The target, the tRNA threonylcarbamoyladenosine biosynthesis protein TsaE from Campylobacteraceae: MSKSCDILALSELKTLVDKLPKDGIVILRGDLSSGKTTLVKAIVKSHGISDIVTSPTFSIMHKYGEIYHYDIYNSGFDGLIKNGLFENLFEDGLHLVEWGDEKLEEMLKKYELPYYVVEIENLGDKRKYSVSNFNI

The starting design, a 71-residue minibinder: DLEIVRRLIRKFLRAFGDPKKLREAFDELIKYLVRLAFYYAETGDEEMEERMYRLARIIRKIYKEVKRAQQ

This is the structural model for those sequences.
């Protein structure tokens, strides 16, 4: 596991996006309104995708090209399992999981699926982004 | 389970030479193996559970090698 930390204004968000993986699993954490969906929008834009991005709170998952966007705020890991979406994380592409919980991490580690965690903390006019890489 | 395997075999045969269809066939196979891992976990067979998710990992690795060779 490796970890890095950046404190960035919104105008500087490209710095973070450029160092995140283009493929695999990224868990996004932070309080409500911390900027998780804003980061998803930036990532989707960086892939050349112009679709309107909203969090899939009711549908749990929405796909933009090769990007899968999940929101498990309401149902947690159990909602992923019930809807057949945990095995979907094995699909080729970039998987962005808002509100990914400890149960999700336990299963990713058990099944040896590498992932990143981005923790977002609102500091007022800037945000702190802590990126942990659970590769291997 | 025989019908699922027959469907997967047909899907791979049809996908030969078509990278998008080949990706879809690999994704379906991998997801099937993960579902088998869940089945074995629920029935308490940890050895078979491990065999299934490790096989899914191997197949995923093979797909990535095939994808890289087609670039």
């Amino acid at each position: 596991m490796s970890k890095s930390c950046d404190i960035l204004a919104l105008s500087e968000l490209k710095t973070l996006v450029d160092k995140l993986p283009k493929d695999g699993i990224v868990i996004l954490r932070g309080d409500l309104s911390s900027g998780k969906t804003t980061l998803v929008k930036a990532i989707v834009k960086s892939h050349g995708i112009s679709d309107i991005v909203t969090s899939p709170t009711f549908s749990i998952m929405h796909k933009y090209g090769e990007i899968y966007h999940y929101d498990i705020y309401n149902s947690g890991f159990d909602g992923l399992i019930k809807n057949g979406l945990f095995e979907n994380l094995f699909e080729d592409g970039l998987h962005l999981v808002e509100w990914g919980d400890e149960k999700l991490e336990e299963m990713l580690k058990k099944y040896e699926l590498p992932y990143y965690v981005v923790e977002i903390e609102n500091l007022g006019d800037k945000r702190k982004y802590s990126v942990s890489n659970f590769n291997i | 389970d025989l019908e699922i395997v027959r469907r997967l075999i047909r899907k791979f045969l049809r996908a030969f030479g078509d990278p998008k269809k080949l990706r879809e066939a690999f994704d379906e196979l991998i997801k099937y193996l993960v579902r088998l891992a869940f089945y074995y976990a629920e029935t308490g067979d940890e050895e078979m559970e491990e065999r299934m998710y490790r096989l899914a990992r191997i197949i995923r690795k093979i797909y990535k090698e095939v994808k890289r060779a087609q670039q």

The site on TsaE had a hydrophobic centre, formed by Ile81, Phe86, Phe90 and Tyr111, and a largely acidic rim that included Glu87, Glu91, Asp92 and Glu112. The binder's second helix laid Ile30, Val34, Ala37 and Phe38 on the centre, and its third helix added Tyr53. Arginines and lysines from both helices met the rim. All structures and outcomes here are a structural model's predictions, plausible but unverified by experiment.

## Round 1: R23E

As far as binding the target goes, R23E was predicted to be detrimental. The binder's Arg23 had formed a salt bridge with target Glu66 and rested against Asp92, though close to the like-charged Lys63. Glutamate might have suited that lysine, but probably repelled both acids. No reliable pose emerged, and the starting design remained the current lead.

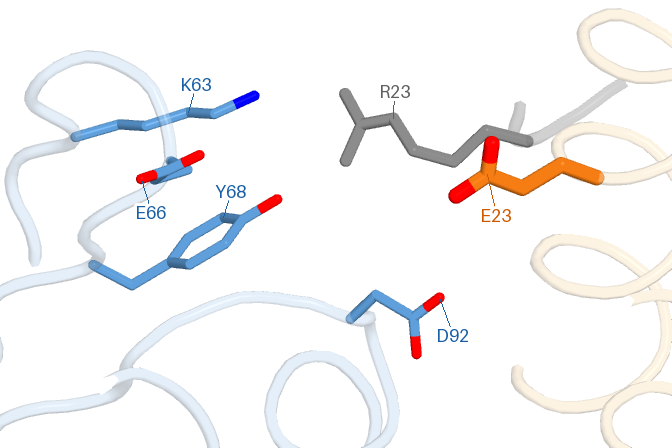
R23E, with the old side chain in gray, the new one in orange, and target Lys63, Glu66, Tyr68 and Asp92 in blue. Dashes in these pictures mark polar contacts in a single prediction; the text follows the consensus of the predictions, so the two can differ.

## Round 2: R23D+R60Y

For modelled binding to the target, R23D+R60Y was harmful. An acid again replaced the binder's Arg23, while tyrosine replaced Arg60, which had hydrogen-bonded to the backbone of target Phe90. The variant could not be placed with confidence and was dropped. Either edit could have been responsible.

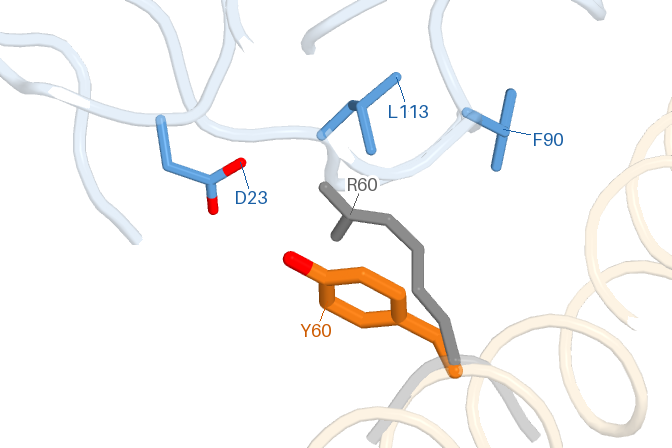
R60Y, laid onto the earlier design's pose, with target Asp23, Phe90 and Leu113.

## Round 3: R57Y

With R57Y in place, the binder was expected to hold the target more loosely. Its Arg57 had lain against target Glu112 and hydrogen-bonded to that residue's backbone. A rigid, neutral ring presumably suited this acidic edge less than a flexible cation did. The pose became uncertain, and Arg57 stayed.

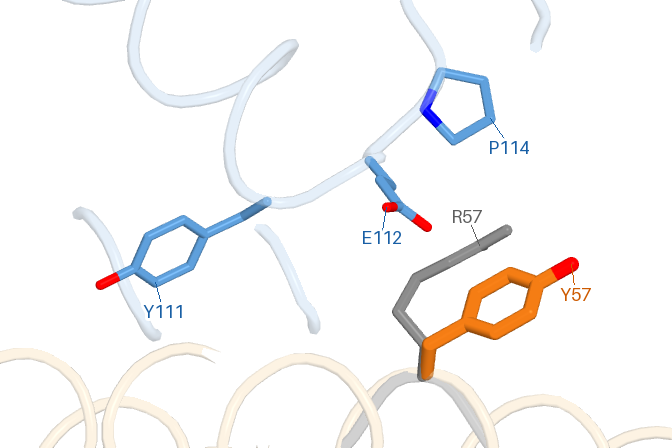
R57Y, laid onto the earlier design's pose, with target Tyr111, Glu112 and Pro114.

## Round 4: K20V+F26Y

The predicted interaction made by K20V+F26Y gained a great deal of strength, and this variant became the current lead. The binder's Phe26 had made no steady contact, but Tyr26 hydrogen-bonded to the backbone of target Phe90 and leaned on Glu91 and Asp92. Position 20 made no lasting contact before or after.

Elsewhere, binder Val34 reached target Phe86 and binder Phe38 reached Met107, while binder Tyr53 left target Lys110 and binder Arg60 lost its hydrogen bond. Tyrosine's added hydroxyl offered a plausible explanation for the gain, but neither edit was tested alone.

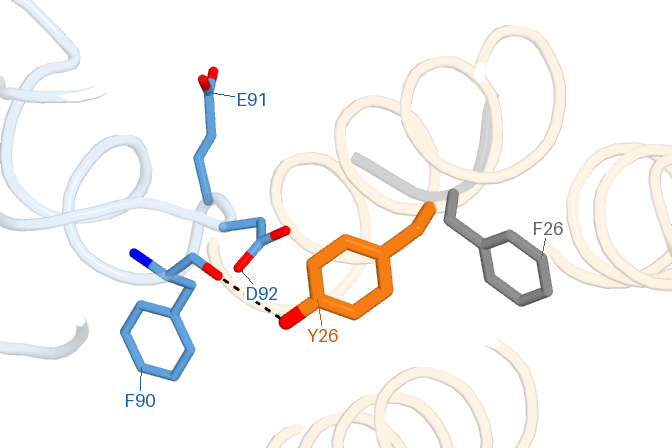
F26Y beside target Phe90, Glu91 and Asp92.

## Round 5: R60Y

Computed binding with R60Y worsened. The binder's Arg60 had been touching target Leu113, and tyrosine touched Pro114 as well. However, target Tyr111 lost its contact with binder Phe38 and its hydrogen bond to binder Glu49. Those losses may have outweighed the gains, which included a salt bridge from binder Lys67 to target Asp23. Arg60 was retained.

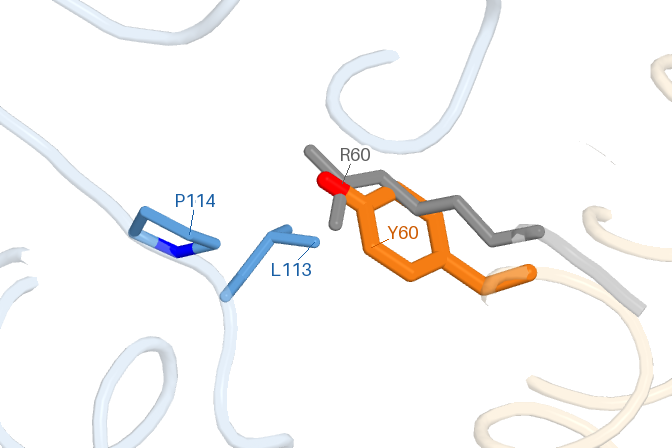
R60Y beside target Leu113 and Pro114.

## Round 6: E49V+K67F

As far as predicted binding goes, E49V+K67F was highly detrimental. The binder's Glu49 had paired with target Lys110 and hydrogen-bonded to Tyr111, while its Lys67 had paired with target Asp92. Nonpolar replacements could supply none of these bonds, which may explain why no dependable pose was found. Both edits were discarded, their separate costs unknown.

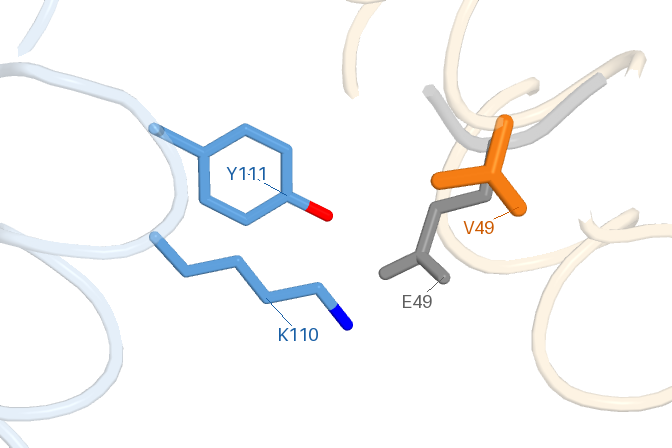
E49V with target Lys110 and Tyr111.

## Round 7: R23K

For binding to the target, R23K was inconsequential in the model, so the current lead stood. The binder's Arg23 had engaged target Glu66, Tyr68 and Asp92, whereas lysine formed a salt bridge with Glu91. Binder Tyr26 lost its hydrogen bond, but Phe38 and Tyr53 gained packing against target Phe77 and Met107, respectively. With the positive charge preserved, these exchanges apparently balanced.

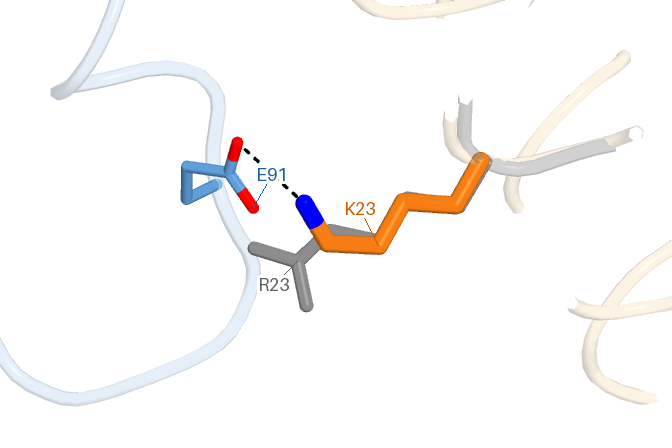
R23K and target Glu91, with the old binder laid onto the new pose.

## Round 8: K31H

Once K31H was introduced, the binder was predicted to bind more loosely. Its Lys31 had stretched along target Glu87 and Glu91, forming a salt bridge with the latter. Histidine still touched Glu87 but offered Glu91 only a hydrogen bond. Shorter and mostly neutral, it was probably a poorer partner for these acids, and it was not kept.

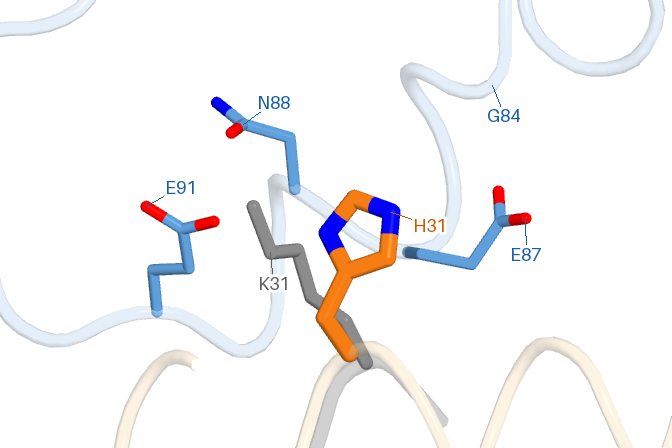
K31H among target Gly84, Glu87, Asn88 and Glu91.

## Round 9: K31R+A37H

The modelled interaction made by K31R+A37H lost much strength against the current lead. Arginine preserved the charge that binder Lys31 had presented to target Glu91, while histidine put a ring where the small binder Ala37 had met target Tyr111. Crowding there was possible, but with paired edits and no trustworthy pose, the cause stayed open.

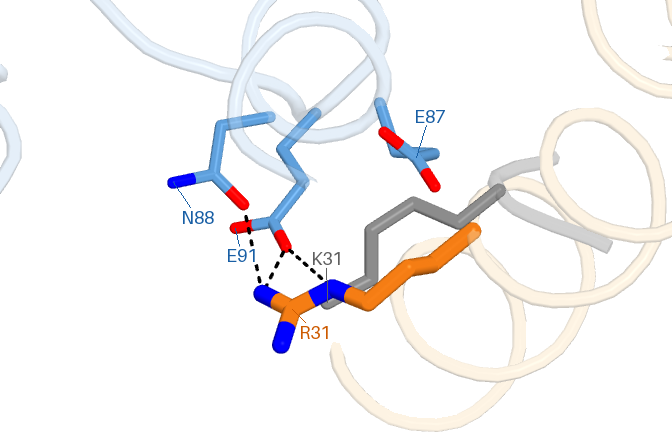
K31R with target Glu87, Asn88 and Glu91.

## Round 10: Y53A+Y63N

Predicted binding with Y53A+Y63N worsened sharply. The binder's Tyr53 had sat against target Tyr111, and its Tyr63 had touched and hydrogen-bonded to target Asp92. Shrinking both rings probably removed support at separate points along the third helix. The model could not settle on a pose, and both tyrosines stayed.

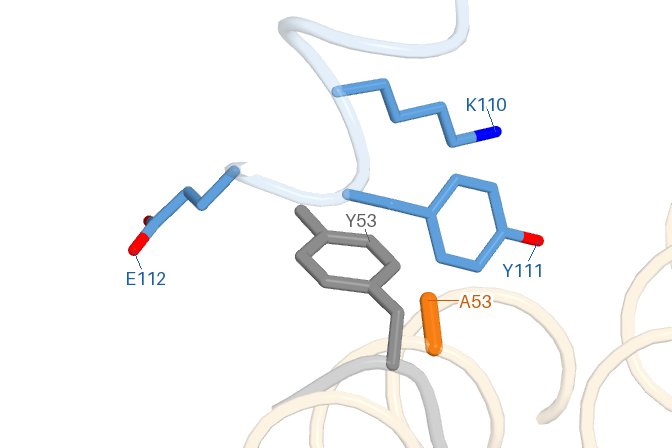
Y53A with target Lys110, Tyr111 and Glu112.

## Round 11: A37M

In terms of computed binding, A37M was strongly detrimental. Methionine touched target Tyr111, as alanine had, but binder Val34 lost contact with target Phe86 and Tyr111, and binder Glu49 lost its hydrogen bond. The longer side chain seemed to wedge its neighbours away from the target. A new hydrogen bond from binder Tyr53 to target Glu112 did not compensate, and Ala37 remained.

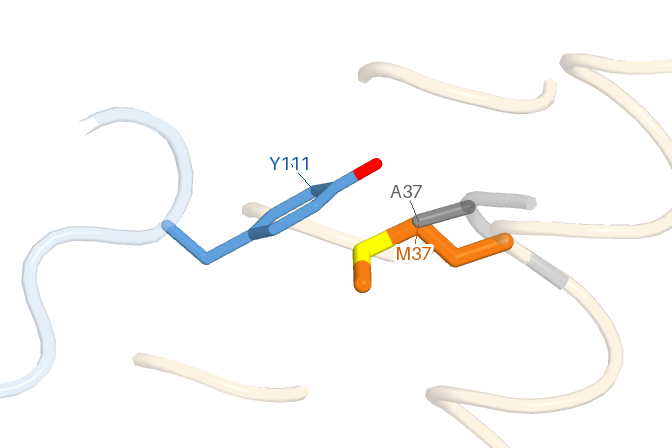
A37M against target Tyr111.

## Round 12: V34M+E49L

For binding to the target, V34M+E49L was predicted to be very harmful. The binder's Val34 had nestled among target Phe86, Glu87, Phe90 and Tyr111, where methionine may have been too long. Leucine also removed binder Glu49's polar links to target Lys110 and Tyr111. There was no reliable pose to help separate these effects, and the pair was dropped.

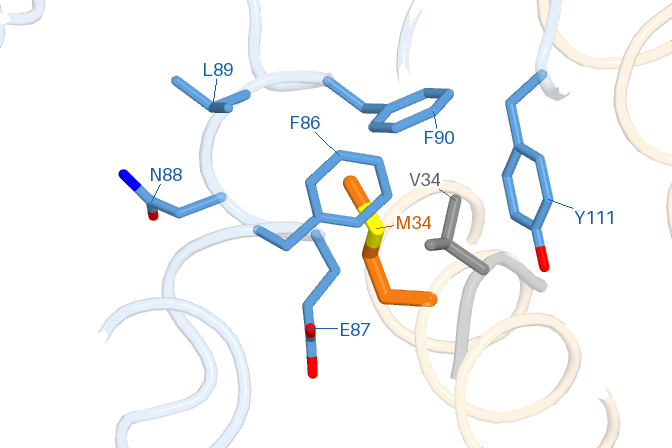
V34M, laid onto the earlier design's pose, with target residues including Phe86, Glu87, Phe90 and Tyr111.

## Round 13: D27R

Once D27R was introduced, the binder was expected to bind far more tightly, and this variant became the current lead. The binder's Asp27 had held a negative charge close to target Glu91. Arginine kept the contact and turned a likely repulsion into a salt bridge.

The pose shifted too. Binder Arg23 left target Asp92 for Glu91, binder Tyr26 moved its packing from Glu91 to Phe90, and binder Tyr53 reached target Met107. The benefit may therefore have come from both charge matching and a new fit on the hydrophobic centre.

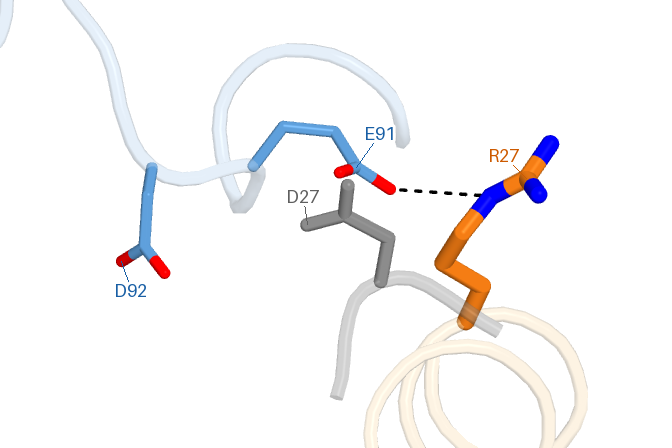
D27R beside target Glu91 and Asp92.

## Round 14: K31L+A56L

The interaction computed for K31L+A56L was much weaker than that of the current lead. The binder's Lys31 had rested on target Glu87, and its Ala56 on target Tyr111. One leucine removed a positive charge beside an acid, and the other added bulk where a methyl group had already reached the target. Either could have hurt, and the pose was unresolved.

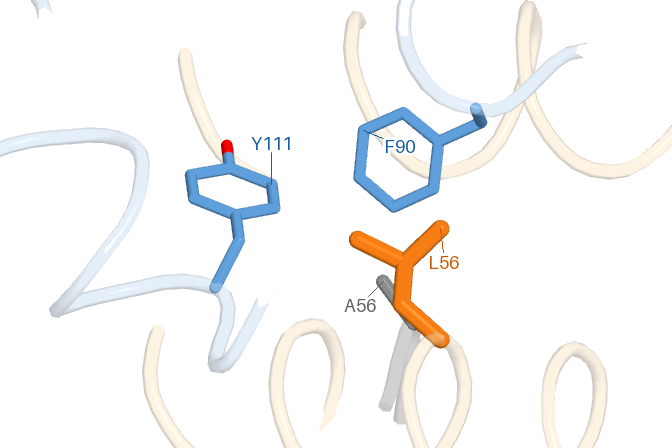
A56L with target Phe90 and Tyr111.

## Round 15: R23K

Predicted binding with R23K, now alongside Arg27, held about level. Binder Lys23 only grazed target Glu91, with which arginine had formed a salt bridge, and binder Tyr26 lost its hydrogen bond to the target backbone. The contacts did not explain why these losses cost so little. The current lead kept Arg23.

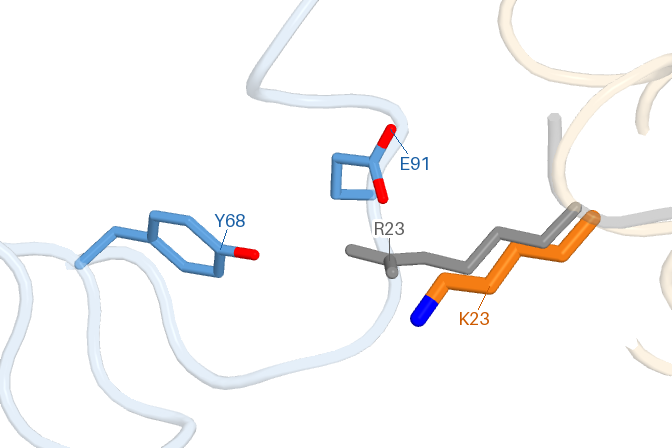
R23K with target Tyr68 and Glu91.

## Round 16: R57D

As far as modelled binding goes, R57D was severely detrimental. The binder's Arg57 had hydrogen-bonded to the backbone of target Lys110, lain across Tyr111 and Glu112, and formed a salt bridge with Glu112. Aspartate probably lacked the reach for these contacts and repelled the glutamate. As with tyrosine here, no convincing pose remained, and the edit was rejected.

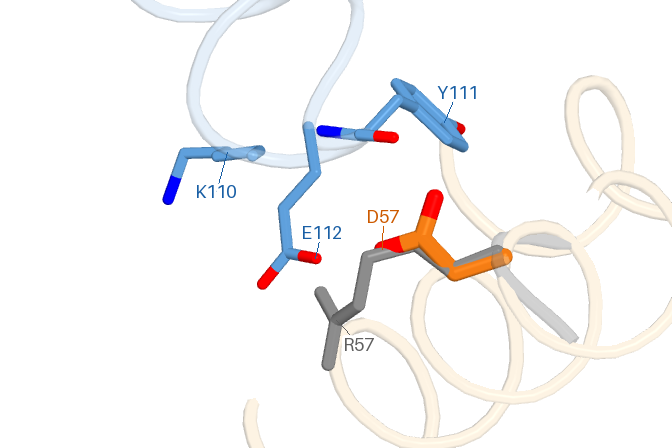
R57D, laid onto the earlier design's pose, with target Lys110, Tyr111 and Glu112.

## The resulting design

The best design was that of round 13, carrying K20V+F26Y+D27R. Its interface was modelled with confidence, and its predicted binding was far better than the starting design's.

Its sequence: DLEIVRRLIRKFLRAFGDPVKLREAYRELIKYLVRLAFYYAETGDEEMEERMYRLARIIRKIYKEVKRAQQ

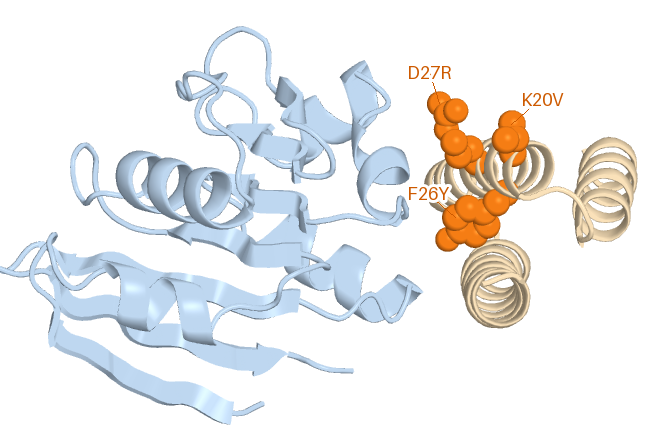
The final complex, with the target in pale blue, the binder in pale orange, and the side chains changed by K20V+F26Y+D27R as orange spheres.

## What TsaE wants from a binder

The predictions favored a close hydrophobic fit at the centre. Binder Ile30 and the compact Val34 covered target Phe90, binder Phe38 met target Phe77, Ile81 and Met107, and binder Val34, Tyr53 and Ala56 gathered around target Tyr111. A tyrosine at binder position 26 added a hydrogen bond to the target backbone, although its benefit was seen only together with K20V.

Around the rim, they favored long, positive side chains: binder Arg27 against target Glu91, Lys31 against Glu87, and Arg57 against Glu112, with either arginine or lysine at position 23. The binder's Tyr63, Lys64 and Lys67 supplied polar partners for target Asp92.

The predictions argued against acids at binder positions 23, 27 and 57, tyrosine at 57 or 60, histidine at 31, and added bulk at 37. Larger residues at 34 or 56, nonpolar ones at 49 or 67, and smaller ones at 53 or 63 also looked unfavorable, but that evidence came only from paired edits.